An antibody Fv against an Ordospora small nuclear ribonucleoprotein

The target is a small nuclear ribonucleoprotein from Ordospora, or possibly one domain of it.

Target sequence: MGRNAVPSLAKLLHTQVVIKMSNGVVLEGVILGYDAYMNAVLSDISEPEGMPFSVIVRGEFVESIVPVDKSE

Starting heavy and light variable domains: VH: QVQLVQSGAEVKKPGASVKVSCKASGYTFLKYEMNWVRQAPGQGLEWIGWIIIDVGMIKYNEKFKGRVTMTRDTSISTAYMELSRLRSDDTAVYYCATLIFSGRERYEYWGQGTLVTVSS VL: DIQMTQSPSSLSASVGDRVTITCKASQNIDESLAWFQQKPGKAPKALIYSADDLLSGVPSRFSGSGSGTDFTLTISSLQPEDFATYYCQQYYEQEMTFGQGTKLEIK

This is the structural model for those sequences.
């Protein structure tokens, strides 16, 4: 497990983010909500193509979350 | 065009339940959440809860927990809010609302409101 | 539970005036604050998210500022259509809370 660089999900609510998973998968979408275990609902997914409308991202597998404005 | 069309006004007695519907059109219903907000006559706005349509994750305002149930029927793009054990101070206009994202743009849409009157 | 306190409760102003409405959170909410406008008999309309981000189609005379606990909505030159009730809303904890509202009336 790499360094935990996940910022507070409260600050990211309803923002477009890029999420890098520990397995190398990269997701881009909007965080709609989360639970006490840091599992987040990502929706409006622009990357990768062909995803379901929403996915649940388990916090324990997240390497980083970056707002889109900072992912340039 | 995005529209949220709510069910009509209701008159209820104390102790009854009410179920308000909110039919969505003009956008992909599954991609977003639905909020419910109420406003008692002459008073401010009070958030009731939200539901994330696709996954069914729900958050209720603690004030209403135990009396409110939010559901949806994705086959007809409709969200529901049911409030039970009604009291006279539940008299309010009930709104559904959604926040839609397009790139960095945010668009918020509200239903027309549903007046629920609870009287003895 | 985060409480939002608006001031003033009501305000009288003339067309062309600069109007400032404040909102105070009971705890730090960073920039997770929205402003809404509501006219009588209508649903609320969002003006600002993230404390200072104007929504598309909102006139530039509206602006927001603040971070942490103290927030301000400013209307730089009041227009006839701006007479309404204004609400702040925090969304930091996903349990959203509205302020009590500020009624802006024509003088």
């Amino acid at each position: 497990m790499g360094r935990n660089a996940v910022p507070s999900l409260a600050k990211l609510l309803h923002t477009q983010v890029v999420i890098k998973m520990s397995n190398g998968v990269v997701l881009e979408g909007v965080i709609l909500g989360y639970d006490a275990y840091m599992n987040a609902v990502l929706s409006d997914i622009s990357e990768p193509e062909g995803m379901p409308f929403s996915v649940i991202v388990r916090g324990e597998f997240v390497e980083s979350i970056v707002p889109v404005d900072k992912s340039e | 065009q995005v529209q949220l069309v709510q069910s009509g006004a209701e008159v209820k007695k104390p102790g009854a339940s009410v179920k308000v519907s909110c039919k969505a059109s003009g956008y992909t219903f599954l991609k977003y959440e639905m909020n419910w907000v109420r406003q008692a006559p002459g008073q401010g706005l009070e958030w009731i809860g939200w539901i994330i349509i696709d996954v069914g994750m729900i958050k209720y305002n603690e004030k209403f927990k135990g009396r409110v149930t939010m559901t949806r029927d994705t086959s007809i793009s409709t969200a529901y809010m049911e409030l039970s054990r009604l009291r006279s101070d539940d008299t309010a206009v009930y709104y559904c609302a959604t926040l839609i994202f397009s790139g960095r743009e945010r668009y918020e849409y509200w239903g027309q409101g549903t007046l629920v009157t609870v009287s003895s | 539970d985060i409480q939002m306190t608006q001031s003033p409760s009501s305000l009288s102003a003339s067309v062309g005036d600069r109007v400032t409405i404040t909102c105070k959170a009971s705890q730090n909410i960073d920039e997770s604050l929205a402003w809404f406008q509501q006219k009588p008999g209508k649903a609320p309309k969002a003006l600002i998210y993230s404390a200072d981000d104007l929504l598309s189609g909102v006139p530039s005379r509206f602006s927001g500022s603040g971070s942490g606990t103290d927030f301000t909505l400013t209307i730089s030159s009041l227009q006839p259509e701006d007479f309404a009730t204004y609400y702040c809303q925090q969304y930091y904890e996903q349990e959203m809370t509205f302020g009590q509202g500020t009624k802006l009336e024509i003088k």

The target's site spans helical A10 and K11, strand residues including H14, L32, Y34, V41, S54 and I56, and loop residues including L13, D44, F53 and K70. Numbering is sequential along each chain. Binder residues are marked heavy or light, and unmarked residues are the target's.

Every structure and outcome here is a computed estimate, and nothing has been measured. Each round is built on and compared with the reference, the best design so far.

1. What does light D30->E, a longer acid in CDR-L1, do? It is predicted to be neutral, so the starting design remains the reference. Aspartate forms a salt bridge with K11, whereas glutamate only rests against it. The bridge seems to matter little, though a new hydrogen bond from heavy D54 to S54 could compensate.

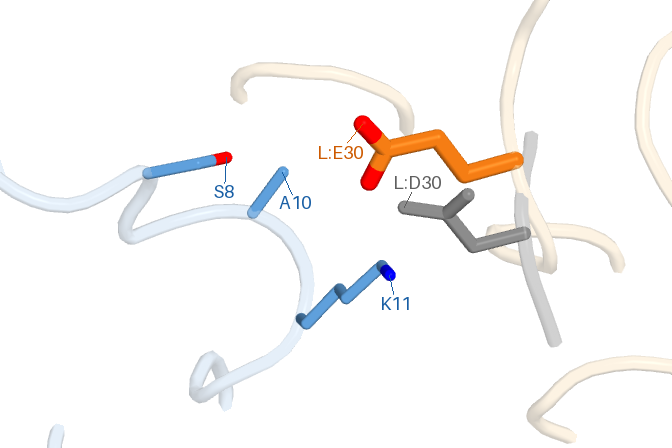
Light D30->E beside target S8, A10 and K11, with the old side chain gray, the new orange and the target blue. In every panel, a dashed line is a polar contact in that particular model; some don't hold up in repeat predictions, and the text doesn't count them.

2. And heavy R106->K in CDR-H3? Predicted binding is about the same, and the reference stands. Arginine hydrogen-bonds to the backbone of H14, while lysine keeps the charge but only grazes that residue. The bond appears dispensable.

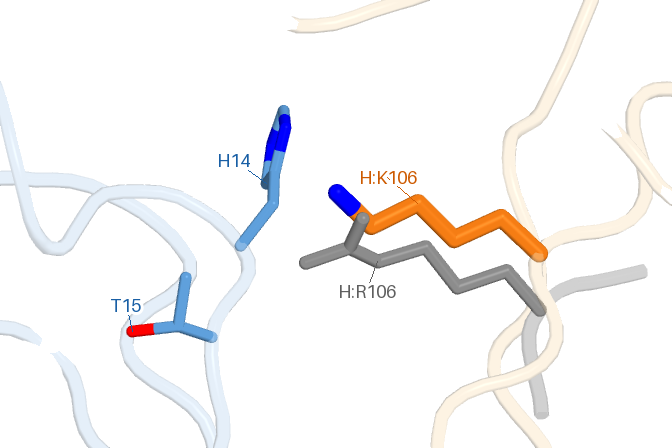
Heavy R106->K with target H14 and T15.

3. What about shortening another CDR-H3 residue, with heavy E108->D? The modelled interface is no better or worse, so the substitution is left behind. Neither acid holds a contact with the target. Shifts elsewhere, including a salt bridge from light E31 to K11, bring no net gain.

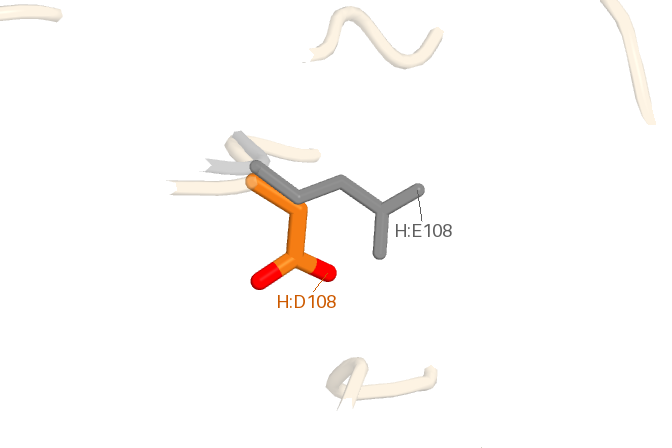
Heavy E108->D, with the old binder laid onto the new pose and no target residue near enough to draw.

4. How does heavy I52->F fare in CDR-H2? It is predicted to be deleterious and is dropped. Isoleucine lies against the hydrophobic L32 and V41, but the phenylalanine variant cannot be placed reliably on the target. A rigid ring may be too bulky for this patch.

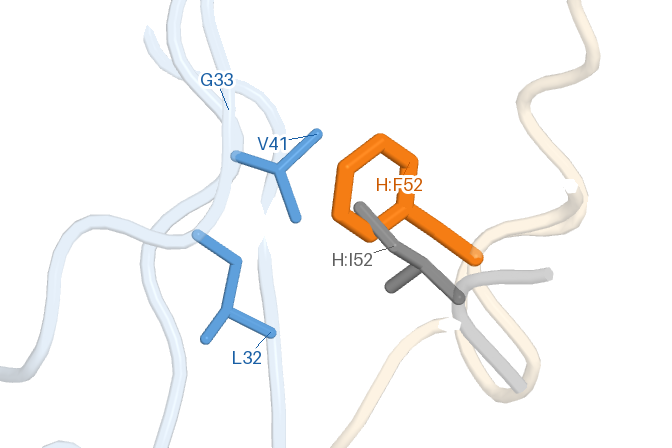
Heavy I52->F with target L32, G33 and V41.

5. What happens nearby with heavy V55->L? Predicted binding hardly moves, and valine stays. Both side chains meet V41 and I56, and leucine also reaches S54. This position seems to accept either aliphatic residue without rewarding the extra carbon.

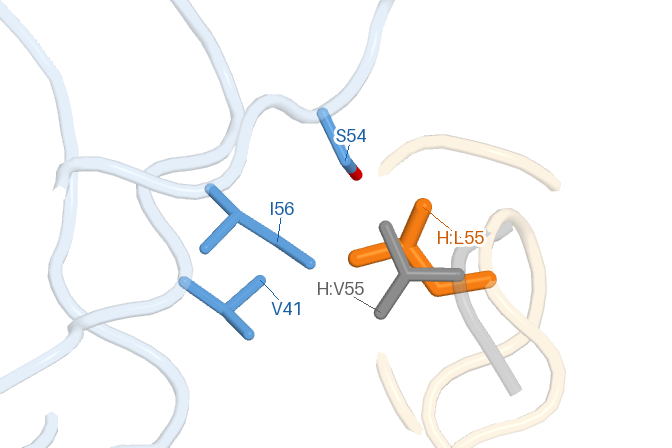
Heavy V55->L with target V41, S54 and I56.

6. What comes of removing a hydroxyl in CDR-L3, with light Y91->F? The modelled interface improves, making this the new reference. Tyrosine brushes L13, and phenylalanine brushes both L13 and H14. Elsewhere, light Y49 gains a hydrogen bond to H14 and heavy D54 one to S54, while the K11 salt bridge disappears. Contacts at the position itself explain little, but the less polar ring may let its neighbours settle around H14.

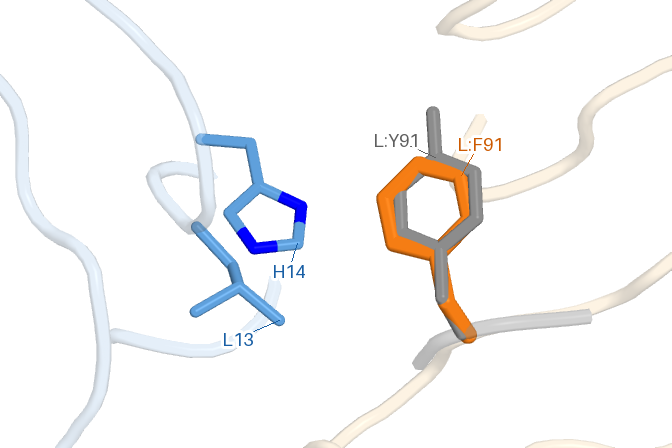
Light Y91->F with target L13 and H14.

7. What if heavy K31->Y puts a ring into CDR-H1? Predicted binding is far weaker, so lysine is retained. It forms a salt bridge with D44, lies against F53 and hydrogen-bonds to S43 through its backbone. The tyrosine variant has no trustworthy docked position. Losing the charge that complements D44 is a plausible cause, as is the added bulk.

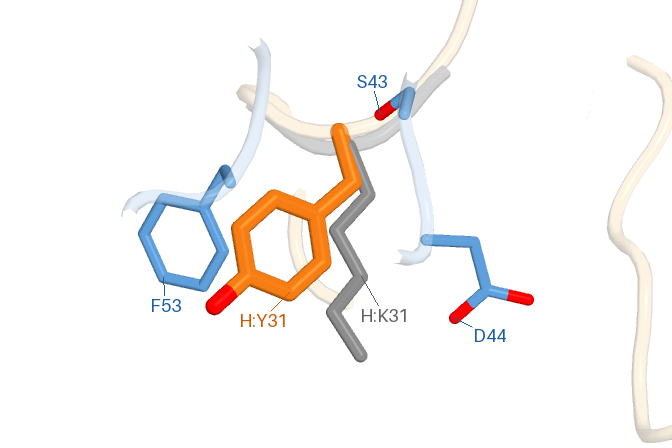
Heavy K31->Y with target S43, D44 and F53, the variant laid onto the earlier design's pose.

8. And the opposite kind of exchange, heavy F101->K in CDR-H3? The modelled interface deteriorates, and the reference is unchanged. Phenylalanine covers H14 and V30, whereas with lysine the binding geometry becomes uncertain. A flexible, charged chain is probably a poor replacement for a flat, nonpolar face.

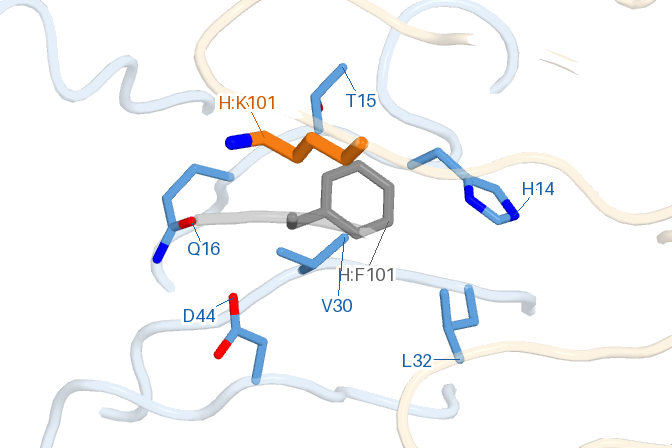
Heavy F101->K with target H14, T15, Q16, V30, L32 and D44.

9. Where does heavy M57->W in CDR-H2 lead? It is predicted to be beneficial and joins light F91 in the reference. Methionine touches Y34 and V41. Tryptophan keeps both and extends to D35, N39 and I56, suggesting that its broad indole covers surface that methionine leaves exposed.

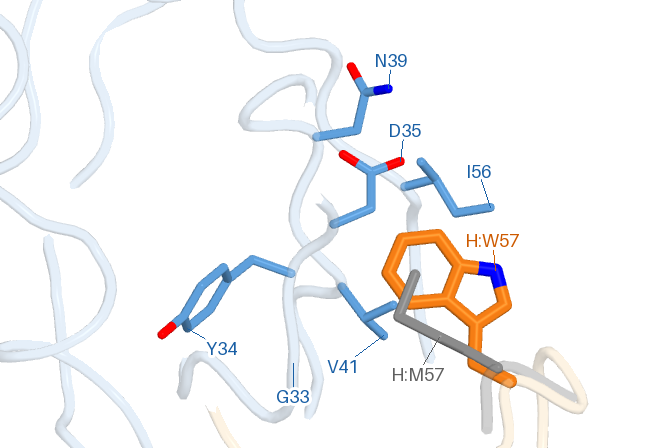
Heavy M57->W with target G33, Y34, D35, N39, V41 and I56.

10. What is the effect of heavy T28->M in CDR-H1? Predicted binding is weaker, and threonine stays. Both residues rest on F53, so the longer chain finds no new partner, and heavy V55 loses touch with I56. A small shift of the binder may be responsible.

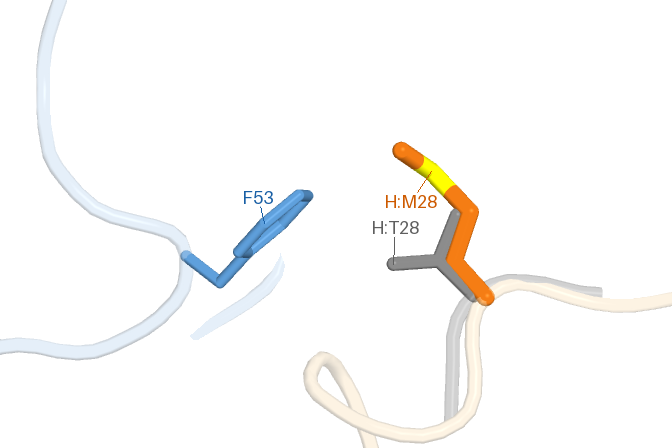
Heavy T28->M with target F53.

11. What do heavy W57->Y and light D30->S do together? The modelled interface deteriorates sharply, and neither is kept. Tyrosine holds V41 and I56 but gives up Y34, D35 and N39. Serine loses K11, and heavy Y32 parts from D44. Both smaller side chains cover less of the target, but their shares of the loss cannot be separated.

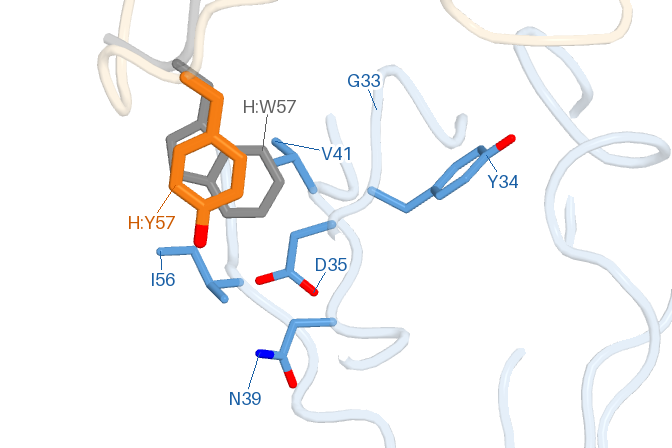
Heavy W57->Y with target G33, Y34, D35, N39, V41 and I56.

12. How about heavy R104->K in CDR-H3? The change is predicted to be neutral, leaving arginine in place. Arginine touches D69 and K70 and hydrogen-bonds to the D69 backbone, while lysine merely touches D69. Either those extra contacts matter little, or a new hydrogen bond from light E93 to Y34 offsets their loss.

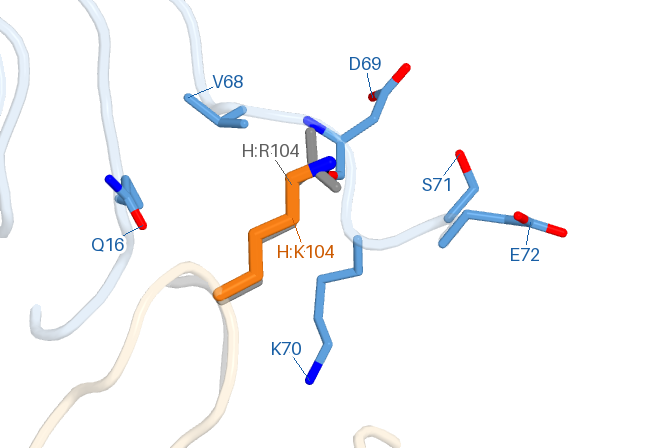
Heavy R104->K with target Q16, V68, D69, K70, S71 and E72.

13. What follows when heavy G103->T adds a side chain next door? Predicted binding weakens, so glycine remains. Glycine skims Q16, but threonine makes no lasting contact, and heavy K31 replaces heavy Y32 in nestling against D44. The loop may need glycine's backbone freedom, although the contacts cannot establish that.

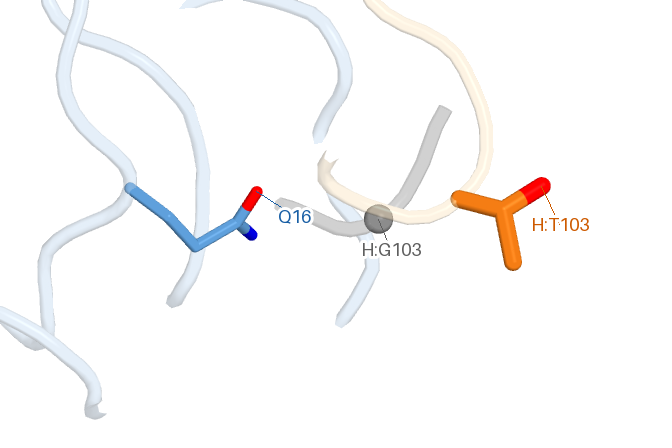
Heavy G103->T with target Q16.

14. What does heavy D54->L do in CDR-H2? It is predicted to be strongly deleterious and is discarded. Aspartate hydrogen-bonds to both the side chain and backbone of S54, while leucine can only lean on it. Heavy Y32, heavy E33 and heavy W57 also lose close contact with D44, H14 and I56, respectively. A bulky nonpolar group at this polar spot may unsettle the wider interface.

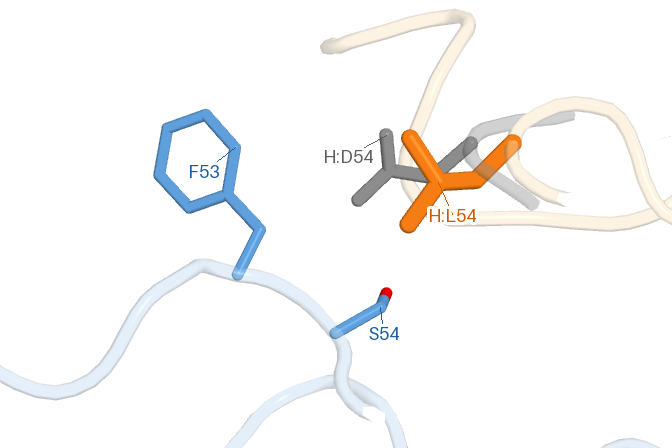
Heavy D54->L with target F53 and S54.

15. How does CDR-H3 respond to heavy L99->F? The modelled interface deteriorates, and leucine is kept. Leucine sits against H14, which the larger phenylalanine scarcely meets, and heavy Y32 again leaves D44. Shape seems to count for more here than hydrophobic area.

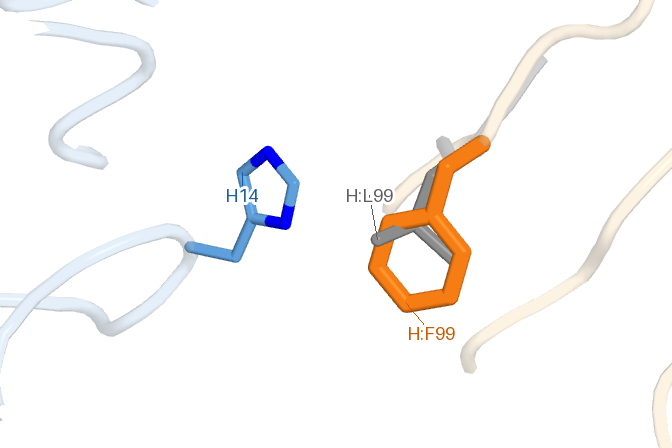
Heavy L99->F with target H14.

16. What about reversing a charge in CDR-L2, with light D53->K? Predicted binding is weaker, so the reference holds. Neither residue contacts the target consistently, though heavy Y32 loses D44 and heavy V55 loses I56. Repulsion from nearby K70 is possible, but no direct contact accounts for the result.

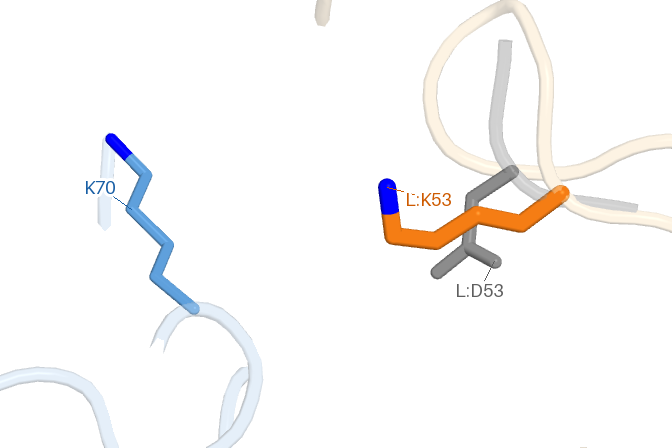
Light D53->K with target K70.

17. What happens when heavy D54->N is paired with heavy I100->V in CDR-H3? Predicted binding is stronger, and both enter the reference. Asparagine stays against S54 without aspartate's hydrogen bonds, and neither residue at heavy 100 engages the target. The contacts do not explain the gain, and neither substitution can be credited alone. Since asparagine loses those bonds too, leucine's penalty in round 14 more likely reflects its shape or nonpolar character.

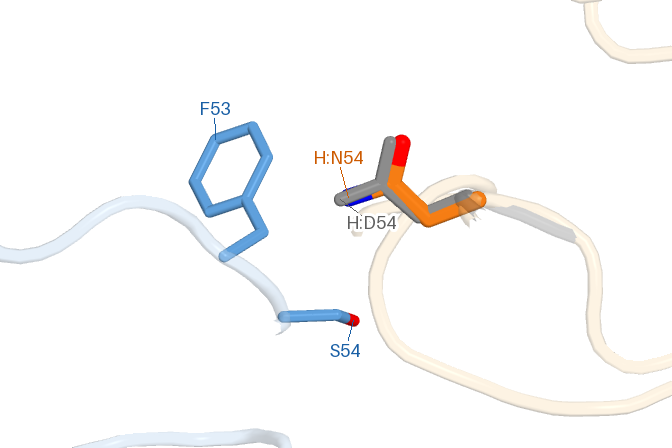
Heavy D54->N with target F53 and S54.

The design from round 17 is the best overall, carrying light Y91->F and heavy M57->W, D54->N and I100->V. Its predicted binding is far stronger than the starting design's, though the modelled interface is only moderately certain.

Final sequences: VH: QVQLVQSGAEVKKPGASVKVSCKASGYTFLKYEMNWVRQAPGQGLEWIGWIIINVGWIKYNEKFKGRVTMTRDTSISTAYMELSRLRSDDTAVYYCATLVFSGRERYEYWGQGTLVTVSS VL: DIQMTQSPSSLSASVGDRVTITCKASQNIDESLAWFQQKPGKAPKALIYSADDLLSGVPSRFSGSGSGTDFTLTISSLQPEDFATYYCQQFYEQEMTFGQGTKLEIK

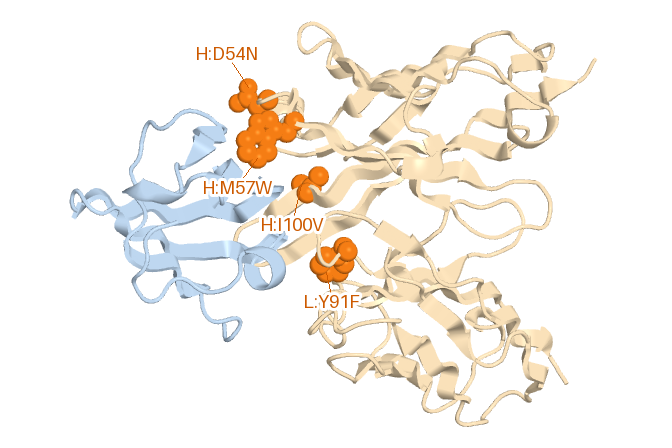
The final complex, with the target pale blue, the binder pale orange and side chains that differ from the start as orange spheres.

What, then, does this target want? On the strand surface around L32, Y34, V41 and I56, the predictions favor a broad tryptophan at heavy 57, isoleucine at heavy 52 and valine or leucine at heavy 55. Around L13 and H14, they favor phenylalanines at heavy 101 and light 91, with leucine at heavy 99. The final model also has heavy E33 and light Y49 hydrogen-bonding to H14, and light Q94 to the Y34 backbone, though these positions go untested.

Among polar residues, the predictions favor lysine at heavy 31 facing D44 and a compact polar side chain at heavy 54 beside S54. They also prefer aspartate at light 53, which forms a salt bridge with K70 in the final model. Conservative exchanges at light 30 and heavy 104, 106 and 108 make little difference.

The predictions weigh against rings at heavy 31, 52 and 99, lysine at heavy 101 or light 53, leucine at heavy 54, and larger residues at heavy 28 and 103. Added bulk pays off in these models only at heavy 57, where it spreads over more of the target.